Designing a minibinder against a putative enoyl-CoA hydratase

An arginine stands out from a strand of the target, its long, charged side chain flanked by valines. The target is putative enoyl-CoA hydratase 1 from Gordonia insulae, possibly a single domain of it, and the binder has 63 residues.

Target sequence: MRHYGIVRQEKSLVPPLLVAGRARAAGRISAAEGLWAVSGVRVFEDLDDLVSSVGVVLGPTPWRRIDAQAIAGFASAVAPAQRFTRVVGHEYDLVSPDFLLSLIPGFVAQMRRIRGMRSGVNYGVDRVVYPSVVHVGDRVRARSTLAAVDWTGPASVALVASTDVEVCSDDEATTDGCRVALRGNLLSRIYC

Starting binder: MEKMKTYVVDITSNGKKPKMEVNVPADLDDEEAQRKAGILAAESFKASGLDMKNAKILVSEKD

Computed backbone of the complex, before any changes:
Amino acid sequence: MRHYGIVRQEKSLVPPLLVAGRARAAGRISAAEGLWAVSGVRVFEDLDDLVSSVGVVLGPTPWRRIDAQAIAGFASAVAPAQRFTRVVGHEYDLVSPDFLLSLIPGFVAQMRRIRGMRSGVNYGVDRVVYPSVVHVGDRVRARSTLAAVDWTGPASVALVASTDVEVCSDDEATTDGCRVALRGNLLSRIYC
Amino acid sequence: MEKMKTYVVDITSNGKKPKMEVNVPADLDDEEAQRKAGILAAESFKASGLDMKNAKILVSEKD
Repeated sequence: MRHYGIVRQEKSLVPPLLVAGRARAAGRISAAEGLWAVSGVRVFEDLDDLVSSVGVVLGPTPWRRIDAQAIAGFASAVAPAQRFTRVVGHEYDLVSPDFLLSLIPGFVAQMRRIRGMRSGVNYGVDRVVYPSVVHVGDRVRARSTLAAVDWTGPASVALVASTDVEVCSDDEATTDGCRVALRGNLLSRIYC
Repeated sequence: MEKMKTYVVDITSNGKKPKMEVNVPADLDDEEAQRKAGILAAESFKASGLDMKNAKILVSEKD
């Protein structure tokens, strides 16, 4: 029986979670709670829903820490001549812009899902820049805004997502040091 | 290895019915998990410009 937890809840404007439990009594769950675990994926029911959602903010995704093993794996896959990263004087702690860009598909999956999608094509990117350096051990996350969604056929759209990847230093006590590590437009075609 | 549980948050406001799937740690009790999912979704939709003052929010566990 799948209807457990689905109840014709409330007809009031108060969120259904506030019945008896509105007692945010101590309120002590603080900012630490805001930094961990809880994350949301926006679900678009169909292309009409997506087209009507220009301006929607997606994310932020959960923070992802970039470790040396991930960098080594990327380098092994794409760049046999990666030894020059050792020569720069800060060689082993820098994260390449190409690695950051490679994370984007995973971030997109953490921000949205489109029901009925038969395929999605990463058509391109538009003016991607890297305003801040990322170091190994730093945490990154993404957020996007749907900048444009236009029909390209009866069951397809062109989608532009204005996207930032933020970086925050490994020091958890100083989240005020968060900066933009990548900024650009993600260009997608969605077919249903 | 933290196990997660997914809640579906359906919001209705001014004829719009946006939806979000929210992942929450599985070790939270159900009431607290639903509260966090509802708050996160409501804040996300408010940031997108949805009028939350008259919104109806429904939280349910994903099948």

Every structure and outcome here reflects how a computer prediction sees the interface, and none is a laboratory measurement.

At the start, the binder's second strand pairs through backbone hydrogen bonds with target Ser39, Val41 and Val43. Its helix lies against target Val38, Val56 and that arginine, Arg42. Each variant is made from the best design so far, the incumbent, and compared with it. Mutations always refer to the binder.

1. Q: What follows from E31D/F45W, both in the helix? A: The predicted effect is negative. Binder Phe45 rests against target Arg42, while Glu31 has no lasting partner. The variant cannot be placed reliably, so its contacts are unknown. Tryptophan may be too bulky beside the arginine, but the two mutations are not tested separately.

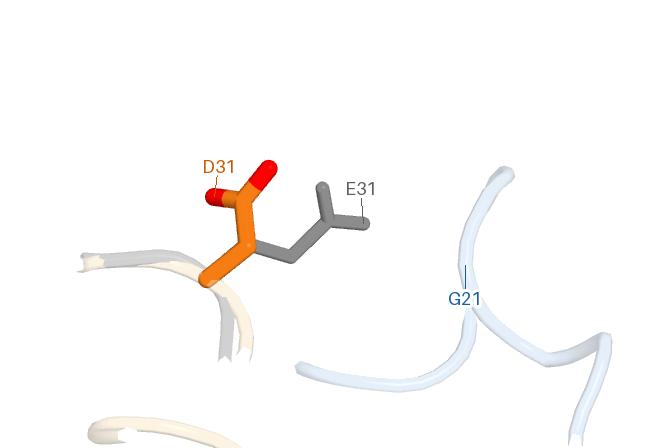
E31D near target Gly21, with the variant laid onto the earlier pose; the old side chain is gray, the new one orange and target residues blue. Dashes in these pictures mark polar contacts in a single prediction; the text goes by what most predictions agree on, which may be fewer bonds.

2. Q: How does E2G/E32L, in the opening loop and the helix, compare? A: Its predicted effect is neutral, and the incumbent stays. The binder settles differently, but neither position holds on to the target before or after, which may be why losing these charges is tolerated.

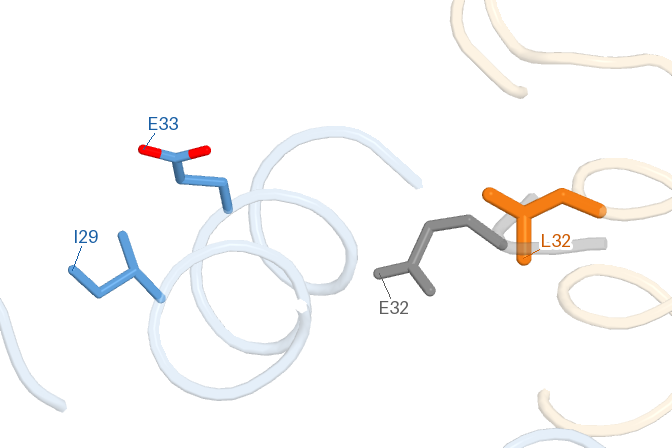
E32L with target Ile29 and Glu33.

3. Q: What happens with S48L in the helix and N54D in a loop? A: The predicted effect is strongly negative. Binder Ser48 sits against target Val56 and hydrogen-bonds to the backbone of Val57, whereas Asn54 has no regular contact. No dependable binding arrangement emerges. Leucine is larger than serine and lacks its hydroxyl, making S48L the likelier cause.

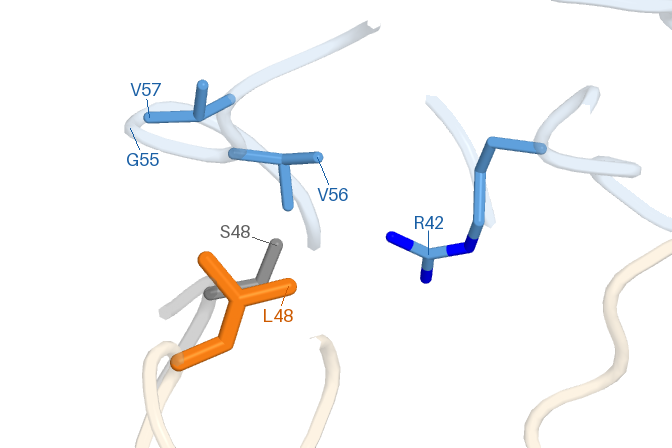
S48L with target Arg42, Gly55, Val56 and Val57.

4. Q: Where does E2T/D30N, in the opening loop and the helix, leave the design? A: About level, with a neutral predicted effect. Two acidic side chains become uncharged and the binder moves, but neither the old nor the new residues engage the target consistently.

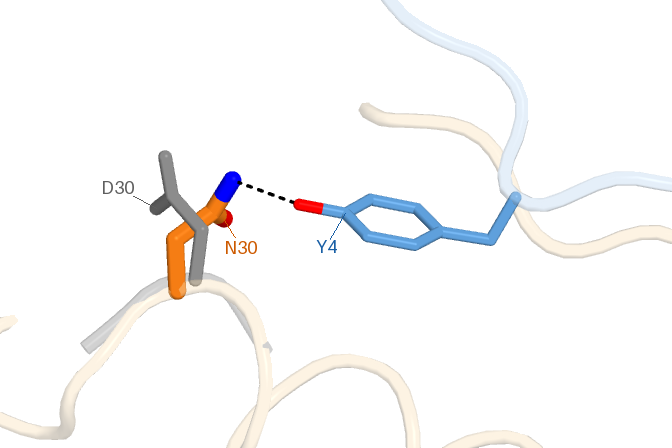
D30N near target Tyr4, with the old binder laid onto the new pose.

5. Q: How does E21Q/E61R, in the second and third strands, fare? A: Here the predicted effect is negative. Binder Glu21 pairs with the backbone of target Val41, touches Val43 and forms salt bridges with Arg113 and Arg115. Glu61 has no stable partner. The variant's placement is uncertain. Glutamine could keep the backbone bond but cannot form salt bridges, so the lost charge is a plausible cause.

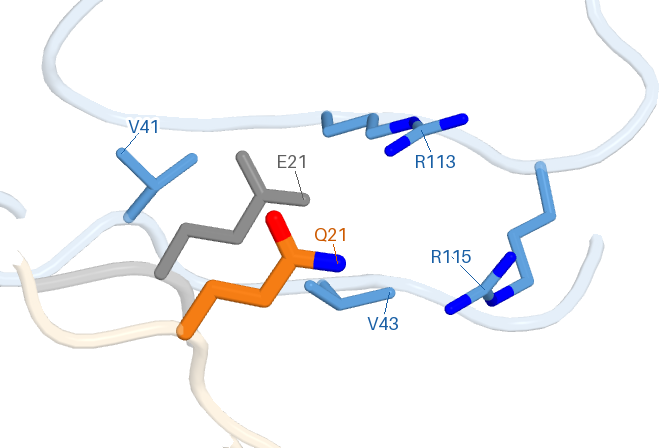
E21Q with target Val41, Val43, Arg113 and Arg115.

6. Q: What comes of M20I in the second strand with R35K in the helix? A: A large negative effect is predicted. Binder Met20 lies across target Gly40 and Arg42, while Arg35 makes no persistent contact in the incumbent. The variant yields no trustworthy complex. Isoleucine, branched near the backbone, may fit poorly where flexible methionine does, though R35K could contribute.

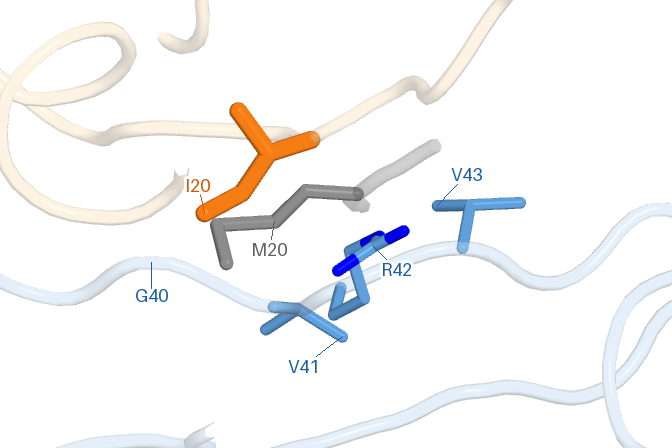
M20I with target Gly40, Val41, Arg42 and Val43.

7. Q: What does G38L/S48L do, with both changes in the helix? A: The predicted effect is sharply negative. Binder Gly38 has no regular target contact, Ser48 loses the hydroxyl suited to bonding with target Val57, and the binder cannot be positioned with confidence. A similar result with a different partner mutation strengthens the case against Leu48, although replacing glycine could also crowd the binder's own fold.

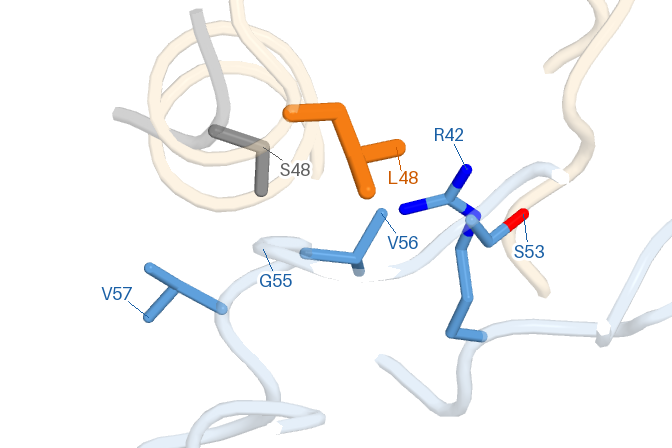
S48L with target Arg42, Ser53, Gly55, Val56 and Val57, the variant laid onto the earlier pose.

8. Q: How about D30Q in the helix with L58Y in the third strand? A: The predicted effect is neutral. The binder repositions, but neither glutamine nor tyrosine finds a lasting target partner, and the residues they replace have none either. The starting design remains the incumbent.

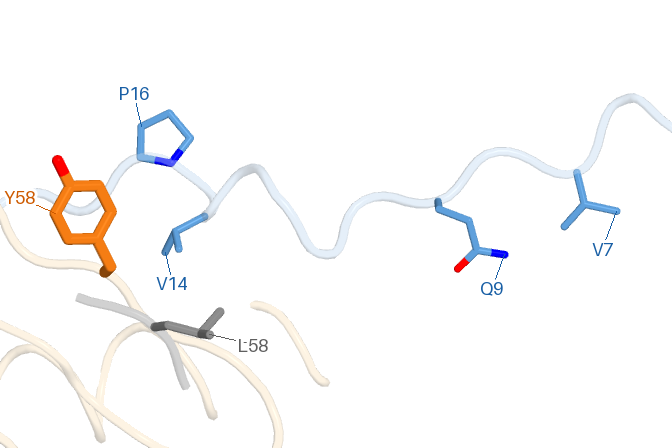
L58Y with target Val7, Gln9, Val14 and Pro16.

9. Q: What is the outcome of K19Q/K56A, in the second and third strands? A: The predicted effect comes out negative. Binder Lys19 pairs with the backbone of target Val43 and forms a salt bridge with Glu45, though it also lies near the similarly charged Arg115. Lys56 does not engage the target. With the variant's position unresolved, one can only infer that losing the bridge outweighs any relief from repulsion.

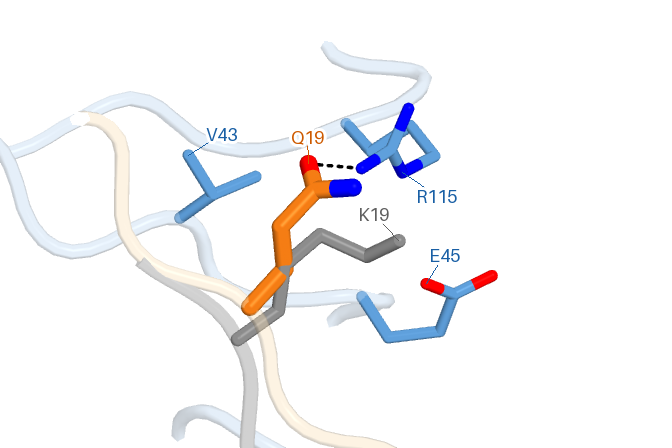
K19Q with target Val43, Glu45 and Arg115.

10. Q: How does K19H/V22L, within the second strand, turn out? A: Its predicted effect is strongly negative. Binder Lys19 normally reaches target Glu45, and Val22 only grazes Val38, Ser39 and Gly40. No reliable arrangement is found for the variant. Histidine, like glutamine, lacks lysine's dependable positive charge, and the larger Leu22 may also disturb the strand pairing.

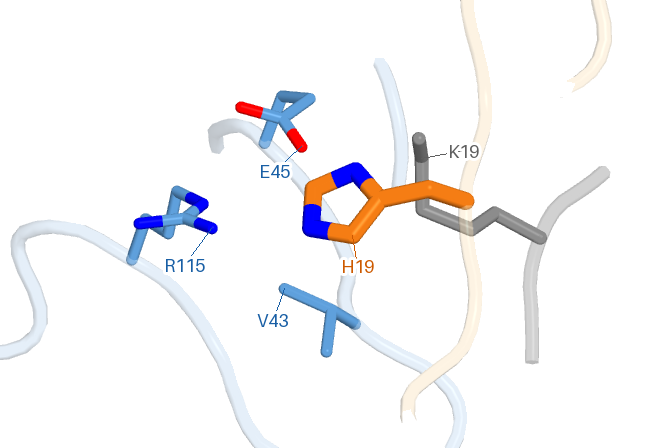
K19H with target Val43, Glu45 and Arg115.

11. Q: What results from L40Y in the helix and E61L in the third strand? A: The predicted effect is strongly positive, and this variant becomes the incumbent. Binder Leu40 covers target Val38 and Ser39, and Tyr40 extends that coverage to Gly40. Leu61 brushes target Arg2, where Glu61 had no partner. The binder moves, and its Met20 loses contact with target Arg42. Glycine leaves backbone exposed for a flat ring to lie on, which may explain the gain, though E61L could share in it.

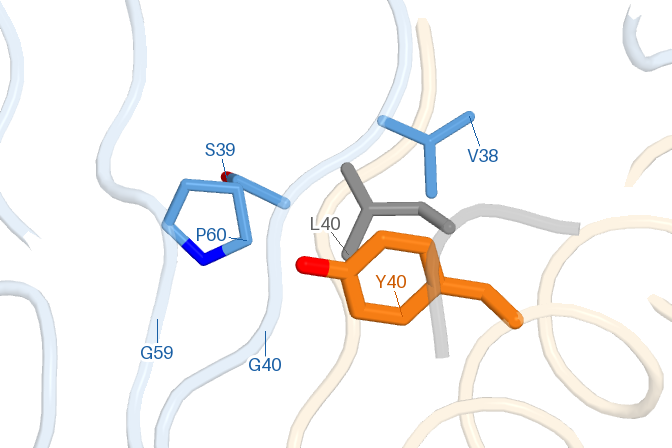
L40Y with target Val38, Ser39, Gly40, Gly59 and Pro60.

12. Q: What does the helix pair K36V/S48M bring? A: A large negative predicted effect. Binder Val36 meets target Val38 and removes a positive charge near Arg22, and binder Gln34 gains a bond to the backbone of target Gly5 as the binder moves. Met48, however, only skims target Val57 and Gly59, giving up serine's hydrogen bond and its contact with Val56. As with leucine, a larger nonpolar residue seems ill suited here.

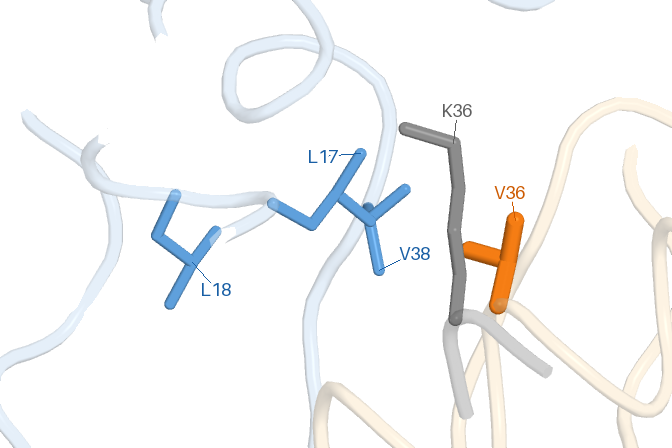
K36V with target Leu17, Leu18 and Val38.

13. Q: How does Y40M in the helix with K53A in a loop compare? A: The effect is predicted to be negative. In the altered arrangement, binder Met40 keeps target Val38 and Ser39 but misses Gly40, just as leucine does. Ala53 loses a faint contact with target Lys11. This supports a role for the tyrosine ring without isolating it.

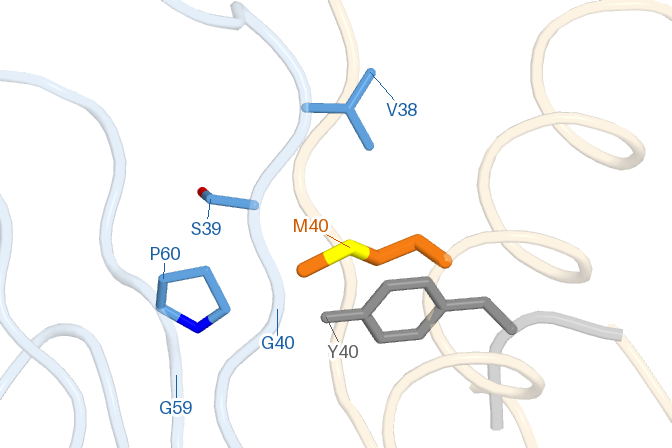
Y40M with target Val38, Ser39, Gly40, Gly59 and Pro60.

14. Q: What happens with Q34N in the helix and L58R in the third strand? A: The predicted effect is neutral, so the incumbent stands. The binder readjusts, and the shorter Asn34 loses glutamine's light touch on target Val7, apparently a dispensable contact. Position 58 has no consistent partner with either side chain.

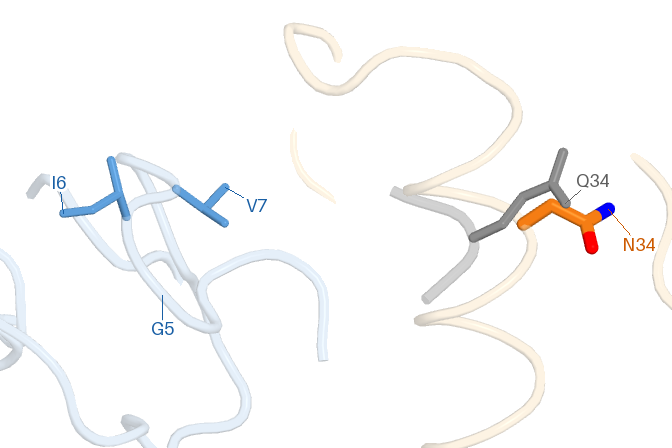
Q34N with target Gly5, Ile6 and Val7.

15. Q: How does D10E/N23E, in the first and second strands, fare? A: Negative is the predicted effect. Binder Glu23 retains asparagine's backbone bond to target Ser39, and position 10 stays out of the interface. As the binder moves, its Met20 regains target Arg42 and its Glu21 regains a salt bridge with Arg115. These contacts do not explain the decline.

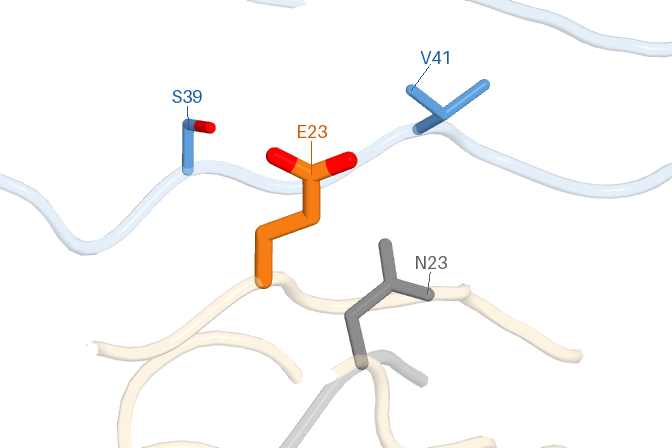
N23E with target Ser39 and Val41.

16. Q: What follows from I11V/L58K, in the first and third strands? A: The predicted effect is positive, and both mutations pass into the new incumbent. The binder sits differently, yet neither position contacts the target consistently before or after, leaving the gain unexplained. Variants with tyrosine or arginine at 58 are neutral, so neither size nor positive charge offers a simple rule.

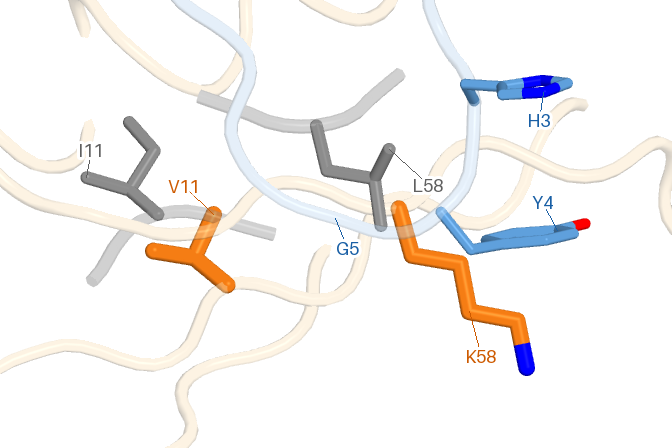
L58K and I11V with target His3, Tyr4 and Gly5.

17. Q: What comes of F45D/A47E, both in the helix? A: A positive effect is predicted, and this variant takes over as incumbent. Binder Asp45 forms a salt bridge with target Arg42, where phenylalanine only rested against it. Glu47 lies against target Val57, which alanine scarcely reached, and bridges to Arg143. With the binder repositioned, its Tyr40 hydrogen-bonds to the backbone of target Pro60, and its Ser44 to Arg42. Matching acids to arginines probably helps, but neither mutation can be credited alone.

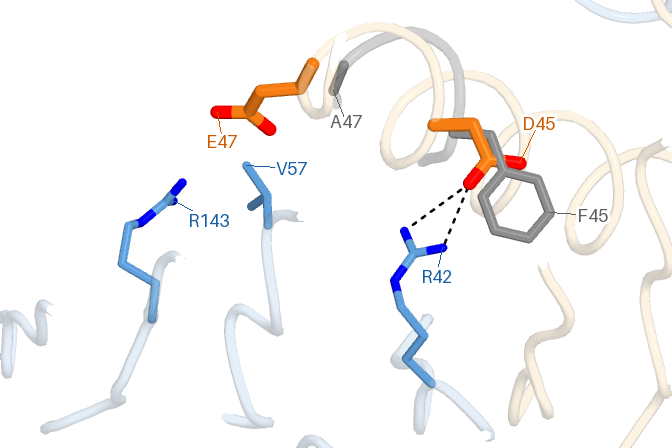
A47E and F45D with target Arg42, Val57 and Arg143.

Variant 17 is the best design overall, carrying I11V/L40Y/F45D/A47E/L58K/E61L. Its predicted advantage over the start is large, and its interface is modelled with confidence.

Final binder: MEKMKTYVVDVTSNGKKPKMEVNVPADLDDEEAQRKAGIYAAESDKESGLDMKNAKIKVSLKD

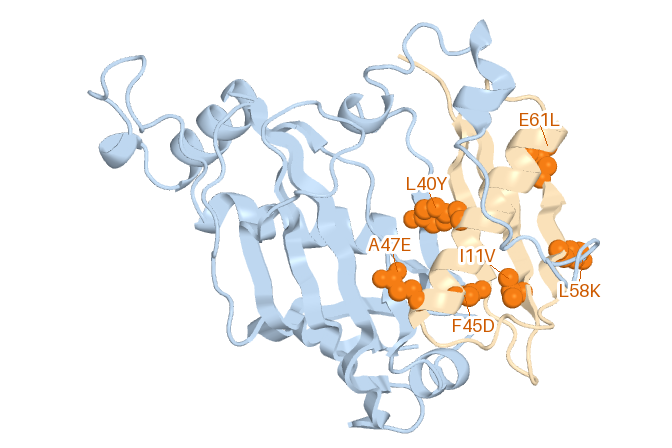
The whole final complex, with the target pale blue, the binder pale orange and side chains that differ from the start as orange spheres.

What does this target want from a binder? The predictions favor a strand that pairs with the backbone of target Ser39, Val41 and Val43 through binder positions 23, 21 and 19. Along it, they favor positive Lys19 facing target Glu45, negative Glu21 facing Arg113, flexible Met20 over Gly40 and Arg42, and nonpolar Val24 against Val38.

On the binder's helix, the predictions favor aromatic Tyr40 across target Val38 to Gly40, its hydroxyl able to reach the backbone of Pro60. They also favor Ser44 and acidic Asp45 at target Arg42, acidic Glu47 at Arg143, and small, polar Ser48 bonded to the backbone of Val57. Binder Arg35 adds a contact with target Leu13.

The clearest thing to avoid is a large nonpolar residue at binder position 48. The predictions also disfavor variants that remove the charge at 19 or 21, or that carry Ile20, Met40 or Trp45. Because every variant changes two residues, each of these preferences remains an inference.